# Designing a minibinder for CyaY

The target is the iron donor protein CyaY from Pseudomonadota.

Target sequence: MSENNFDLIAENAIQAIMDKMENAEGAEDMELDLINGVLQAGFEDGSKIIINKQSPARQIWLASPLGPAHFSFDAESQSWRDDRSGEVLERVLERAMSQKLGTTIRLD

Starting binder sequence: SSELRAQLRILKAKAEIAMDAENPEFMREVLEDIEALEEQVEEDEGLDEEEEEELFEEMEELYEELEEELEQ

This is the structural model for those sequences.
Amino acid sequence: MSENNFDLIAENAIQAIMDKMENAEGAEDMELDLINGVLQAGFEDGSKIIINKQSPARQIWLASPLGPAHFSFDAESQSWRDDRSGEVLERVLERAMSQKLGTTIRLD
Amino acid sequence: SSELRAQLRILKAKAEIAMDAENPEFMREVLEDIEALEEQVEEDEGLDEEEEEELFEEMEELYEELEEELEQ
Repeated sequence: MSENNFDLIAENAIQAIMDKMENAEGAEDMELDLINGVLQAGFEDGSKIIINKQSPARQIWLASPLGPAHFSFDAESQSWRDDRSGEVLERVLERAMSQKLGTTIRLD
Repeated sequence: SSELRAQLRILKAKAEIAMDAENPEFMREVLEDIEALEEQVEEDEGLDEEEEEELFEEMEELYEELEEELEQ
């Protein structure tokens, strides 16, 4: 995948993730911003989740209280997968959000 | 320079997350990211001398903060 193609696909994915997070039921106490390609979620206790593209690695990187996670695009499943566990990005993000919000979050 | 400043802002936020989570492996990843950014700043010959000095000073402060947390 070329770097230009990656940038477009990753930017669109991050926008789609933001849209899902904005519409998630139970996430009323989360503040969400997308500035210069960096998606940041803030919670009432001051903790944060950060999602950004990392073009040299062709990855989307997620930082949360659960730890760092690095996702590569899998063309076969059309999903972003953790390069160590193979877990889908949305599942990891749901887990991190659910922990901070105290309720089960779904990102459909 | 604006890209380097943006990368530093991301590292500061990641460091805060890692320290709040008390996650040593995550903190060490941030230290590695800081070292990589320092190398980028050193190699960037187009930087204003004042901006370069400010970036190094901020990165050194962040690096020391993470090291202190790791020692506890």

All structures and binding effects here are computed predictions, not measurements.

## Design 1: I17M and E71A

Problem: How does the I17M, E71A variant compare in affinity with the running best, initially the starting binder?

Solution: It is predicted to fall far short. Binder Ile17, in helix 1, rests against target Lys48, Ile50, Ala63, Ser64 and Pro65, while Glu71, in helix 3, has no lasting contact. The variant cannot be placed reliably on the target. Losing isoleucine's branched shape is the likelier cause.

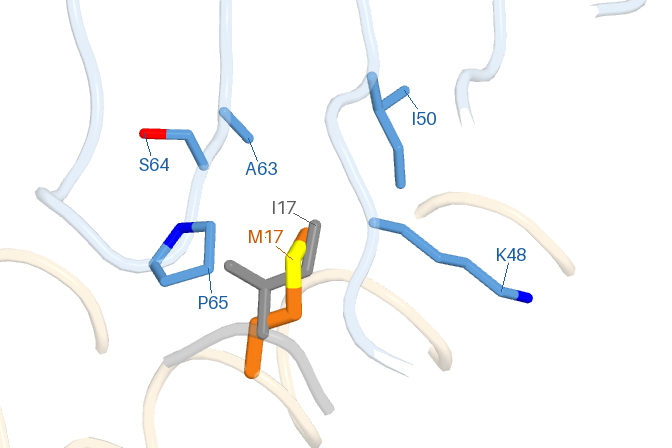
I17M near target Lys48, Ile50, Ala63 and Pro65, with the old side chain gray, the new one orange and target residues blue. Each close-up shows one of several predicted models, with close polar atoms joined by dashes; a bond that most other predictions lack is treated as absent in the text.

## Design 2: F26H and E29S

Problem: Could F26H with E29S give the binder a tighter hold?

Solution: No, the modelled hold is much looser. In binder helix 2, Phe26 covers target Ala63, Gly67 and Pro68, while Glu29 touches Pro68 and hydrogen-bonds to His70. No dependable binding arrangement remains. Polar histidine probably suits this nonpolar patch poorly, and serine may be too short to replace glutamate.

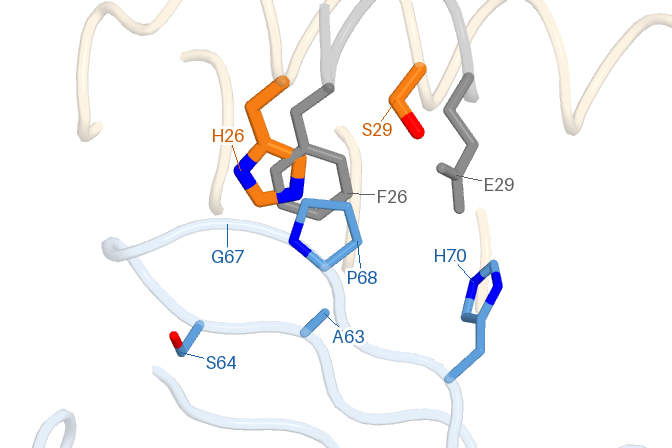
F26H and E29S near target Ala63, Pro68 and His70.

## Design 3: A21E and F26H

Problem: Do A21E and F26H improve recognition of the target?

Solution: No, predicted recognition worsens sharply, leaving the binder's position uncertain. Binder Ala21, late in helix 1, lies against target Pro65, whose ring offers no partner for a charge. Either glutamate or the loss of Phe26 could be responsible.

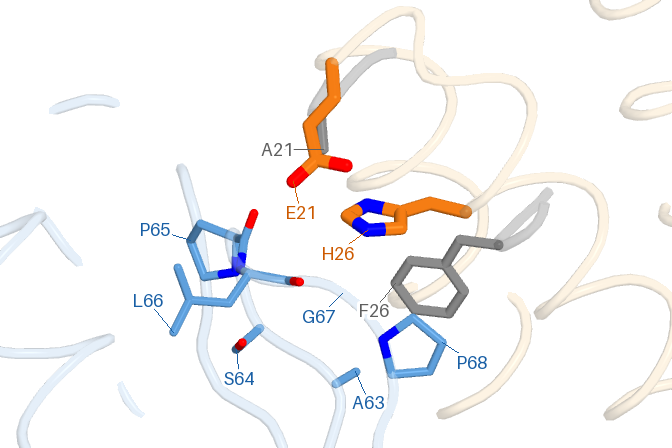
A21E and F26H near target Pro65, Gly67 and Pro68.

## Design 4: F26H and E29Q

Problem: How does F26H with E29Q compare with the running best?

Solution: Its computed affinity is far lower, again without a credible complex. Glutamine keeps glutamate's length and can still hydrogen-bond, so suspicion falls on the recurring F26H.

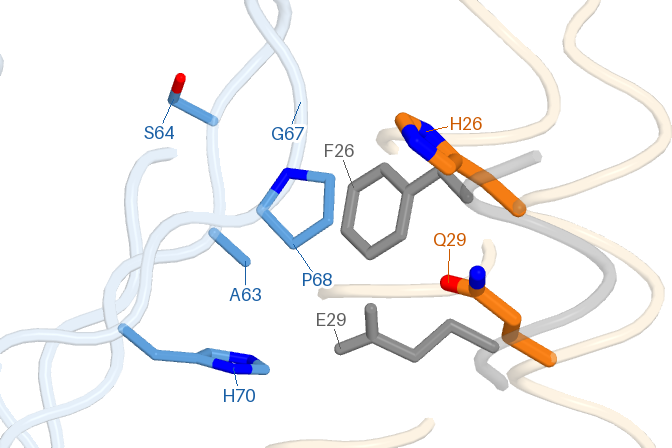
F26H and E29Q near target Ala63, Pro68 and His70.

## Design 5: A13M and E29M

Problem: Could A13M with E29M tighten the hold?

Solution: No, the predicted hold stays similar. In binder helix 1, Met13 keeps alanine's contact with target Ile50 and also reaches Val38. Binder Met29 still touches Pro68 but cannot keep the hydrogen bond to His70. That bond appears dispensable, unless the added packing offsets its loss. Neither substitution is kept.

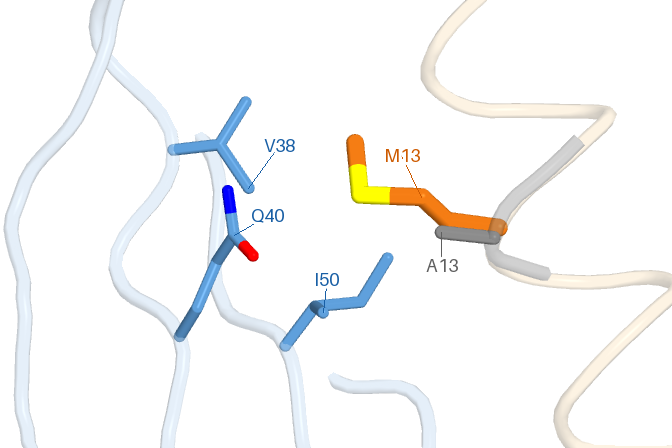
A13M near target Val38, Gln40 and Ile50.

## Design 6: I17V and E29Y

Problem: Do I17V and E29Y improve recognition?

Solution: No, modelled recognition is much worse, and no reliable placement emerges. Valine may underfill the space binder Ile17 occupies between target Ile50 and Pro65, or tyrosine may be too bulky beside target Pro68.

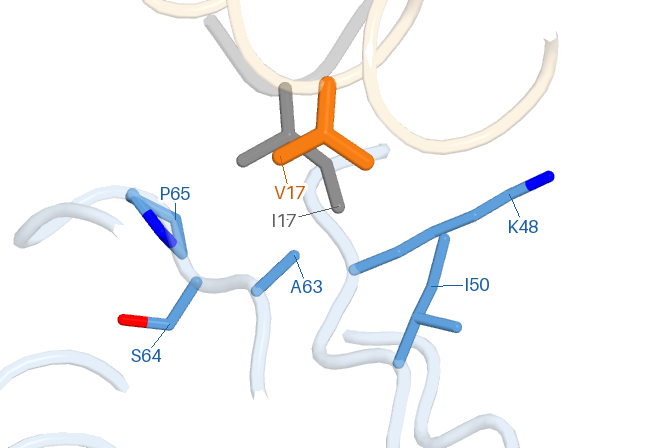
I17V near target Lys48, Ile50, Ala63 and Pro65.

## Design 7: E22G and F26Y

Problem: How does E22G with F26Y compare with the running best?

Solution: It is expected to bind far more weakly, with no convincing complex. Binder Glu22 has no stable target contact, but glycine could loosen its loop. Tyrosine adds a hydroxyl that may be awkward near target Ala63.

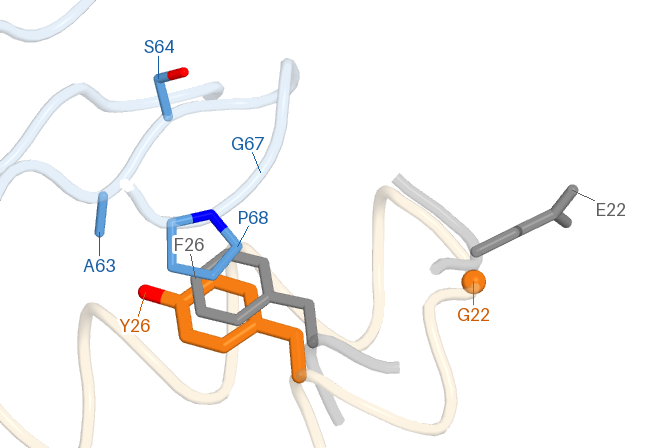
E22G and F26Y, shown with target Ala63, Gly67 and Pro68.

## Design 8: A13M and K14V

Problem: Could A13M with K14V give a tighter hold?

Solution: Yes, the predicted hold is tighter, and this becomes the running best. Binder Met13 adds target Gln40 to its Ile50 contact. Val14, next along helix 1, keeps lysine's contact with target Ala63 and gains Ile50. Binder Glu29 trades its His70 hydrogen bond for a salt bridge with target Arg84. Nonpolar side chains plausibly suit these strands better than a charged lysine, though neither substitution is tested alone.

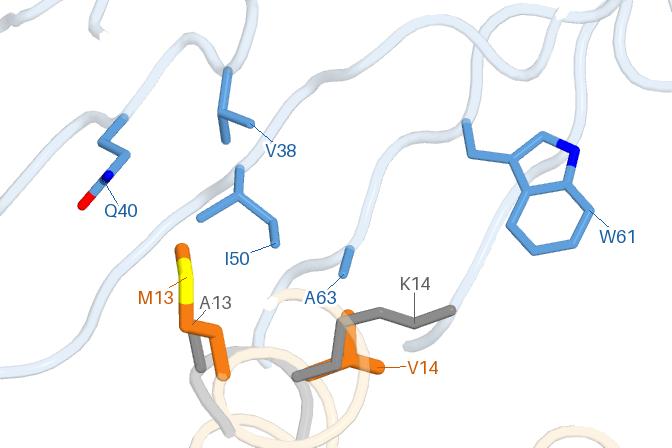
A13M and K14V near target Gln40, Ile50 and Ala63.

## Design 9: F26L and E29Q

Problem: Do F26L and E29Q improve recognition?

Solution: No, computed recognition drops steeply, and the binding arrangement is unresolved. Leucine is nonpolar but lacks a flat ring to lay over target Gly67 and Pro68. Neutral glutamine also cannot form the salt bridge with target Arg84. Either loss could matter.

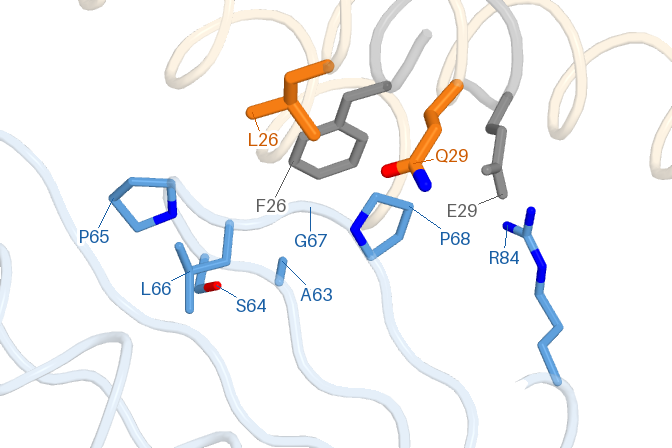
F26L and E29Q near target Gly67, Pro68 and Arg84.

## Design 10: M13L and F26V

Problem: How does M13L with F26V compare with the running best?

Solution: It falls far short in predicted affinity and has no trustworthy placement. Valine is probably too small to cover Phe26's patch, and leucine may not match methionine's reach toward target Gln40.

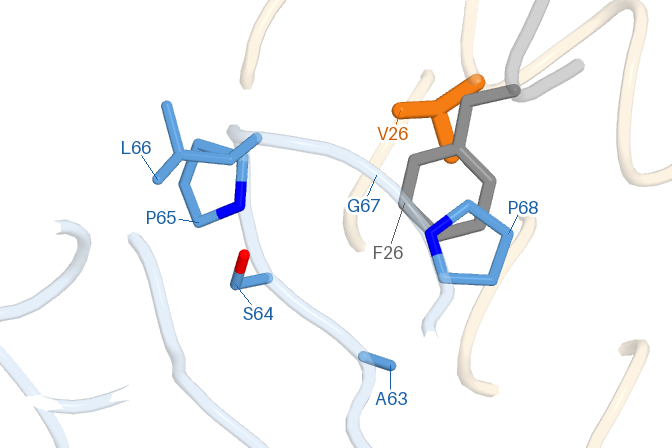
F26V near target Ala63, Gly67 and Pro68.

## Design 11: I10F and I17L

Problem: Could I10F with I17L tighten the hold?

Solution: No, the modelled hold is far looser. Binder Ile10, in helix 1, touches target Val38 and Asn52, and phenylalanine adds Ile50, Ile51 and Trp61. However, binder Leu17 loses target Ser64 and Pro65, Phe26 leaves Ala63, and Val14 leaves Ile50. Despite gains at binder Gln7 and Asp33, the pair seems to unseat the binder from the Ala63 to Pro65 stretch.

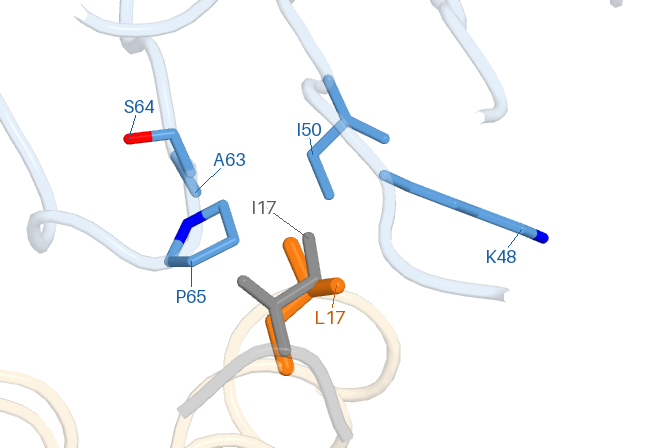
I17L near target Ile50, Ala63, Ser64 and Pro65.

## Design 12: A6I and I10V

Problem: Do A6I and I10V improve recognition?

Solution: Yes, predicted recognition improves, and both join the running best. Early in binder helix 1, Ile6 reaches target loop residue Asn36, where alanine had no lasting contact. Binder Val10 keeps target Val38 but releases Asn52, while Val14 and Ile17 lose Ile50. The helix may sit more comfortably with its bulk redistributed, but the contacts only partly explain the gain.

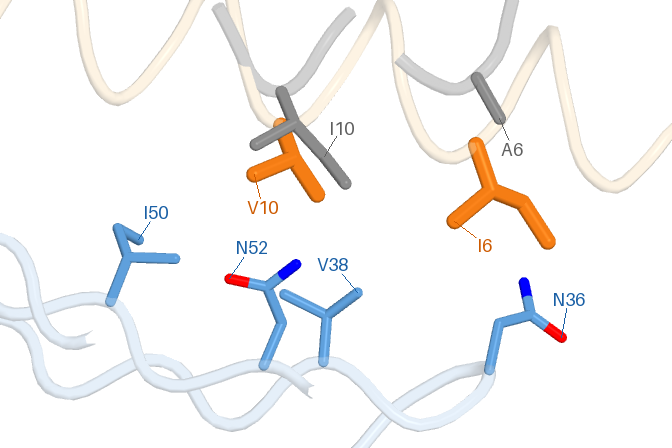
A6I and I10V near target Asn36, Val38 and Asn52.

## Design 13: F26Y and A36I

Problem: How does F26Y with A36I compare with the running best?

Solution: Its computed affinity is much lower. Binder Tyr26 keeps target Gly67 and Pro68 and hydrogen-bonds to the Ser64 backbone. Yet it loses Ala63, as does binder Ile17, which regains Ile50. Binder Gln7 adds hydrogen bonds to target Asn52 and Lys53, and binder position 36, in helix 2, stays off the interface. The new bonds apparently cannot repay the disturbed packing.

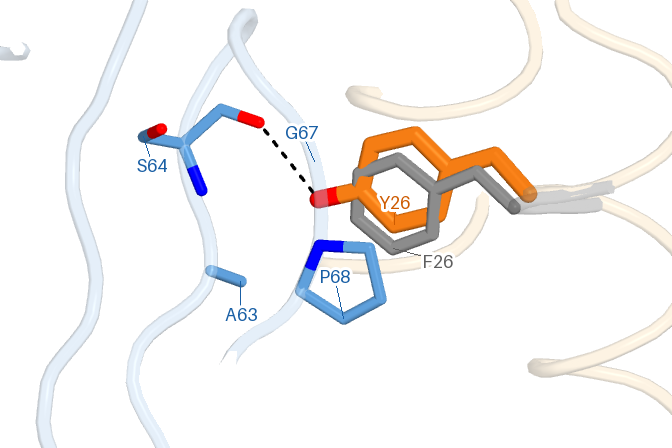
F26Y near target Ala63, Ser64, Gly67 and Pro68.

## Design 14: K12Q and N23D

Problem: Could K12Q with N23D give a tighter hold?

Solution: No, the expected hold is about the same. Binder positions 12, in helix 1, and 23, in a loop, make no persistent target contact before or after, which probably explains the tolerance. Neither substitution is kept.

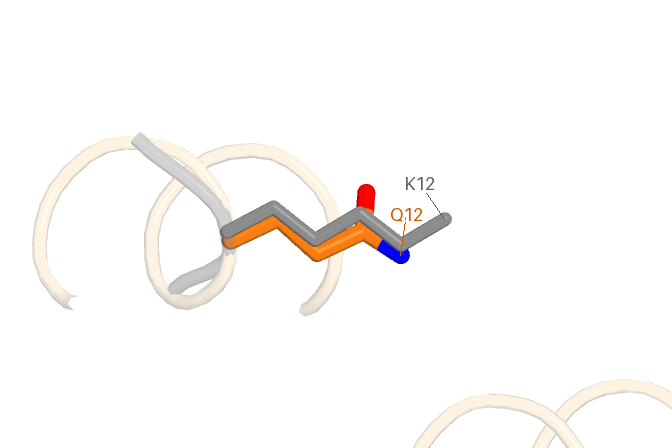
K12Q, with no target residue close enough to be drawn.

## Design 15: Q7Y and I17Y

Problem: Do Q7Y and I17Y improve recognition?

Solution: No, predicted recognition is far worse. In binder helix 1, Tyr7 replaces a hydrogen bond to target Gln54 with packing on Gln54 and Pro56 and hydrogen bonds to Ser55. Binder Tyr17 keeps target Ser64 and Pro65 but trades Lys48 and Ala63 for Ser47. Binder Ile6 loses Asn36, while Leu11 reaches Trp61. The large rings may push the helix out of place.

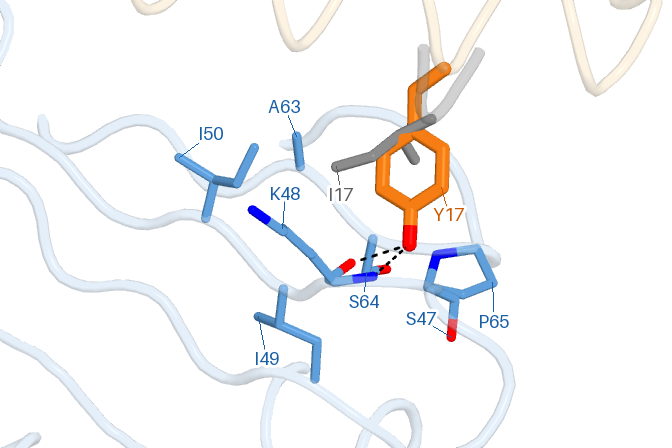
I17Y near target Ser47, Lys48, Ala63 and Pro65.

## Design 16: V10S and A21I

Problem: How does V10S with A21I compare with the running best?

Solution: It is predicted to fall far short. Binder Ser10 keeps target Val38 and hydrogen-bonds to Asn52, and Val14 regains Ile50, but Gln7 loses its bond to Gln54. Binder Ile21 still touches target Pro65, whereas Ile17 no longer does. Extra bulk at 21 may crowd Ile17 away, and serine offers Val38 less nonpolar surface.

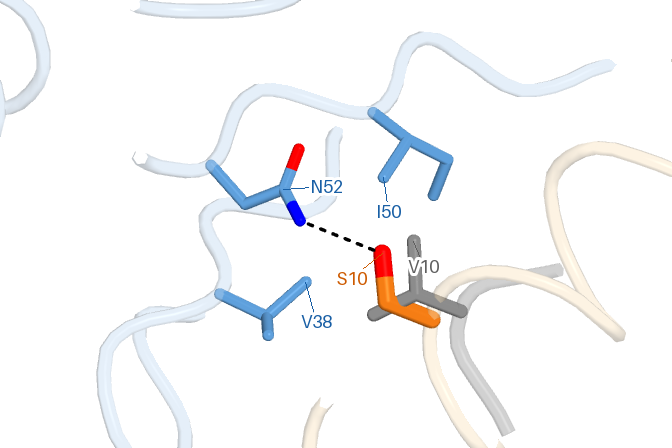
V10S near target Val38, Ile50 and Asn52.

## The overall best

Design 12, carrying A6I, I10V, A13M and K14V, is predicted to bind far better than the starting binder, with a confidently modelled interface.

Final sequence: SSELRIQLRVLKMVAEIAMDAENPEFMREVLEDIEALEEQVEEDEGLDEEEEEELFEEMEELYEELEEELEQ

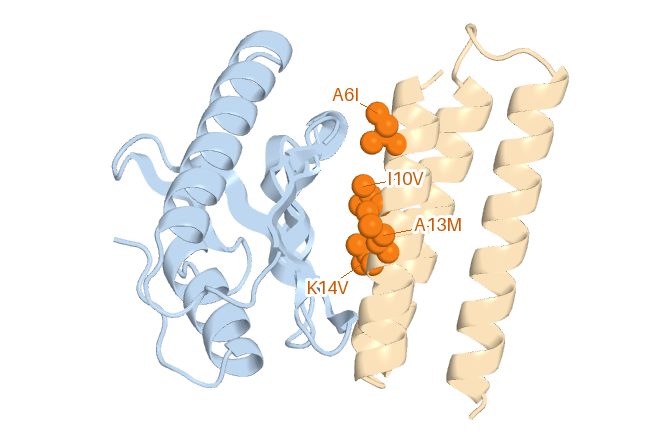
The final complex, with the target pale blue, the binder pale orange and side chains that differ from the start as orange spheres.

## What CyaY wants from a binder

The predictions favor keeping binder Ile17 against target Lys48 and Ala63 to Pro65, and Phe26 over Ala63, Gly67 and Pro68. Every design replacing either fares far worse, even with similar side chains, although each carries a second substitution.

Along binder helix 1, they favor nonpolar side chains of matched size: isoleucine at 6 by target Asn36, valine at 10 on Val38, flexible methionine at 13 across Gln40 and Ile50, valine at 14 on Ala63, and small alanine at 21 against Pro65. Binder Gln7 supplies a hydrogen bond to target Gln54, and Asp33 rests on Trp61. Binder positions 12, 23 and 29 appear to tolerate some change.

The models argue against polar or differently shaped residues at binder positions 17 and 26, probably against bulk at 10 and 21, and against gaining hydrogen bonds at the expense of packing around target Ala63 and Pro65.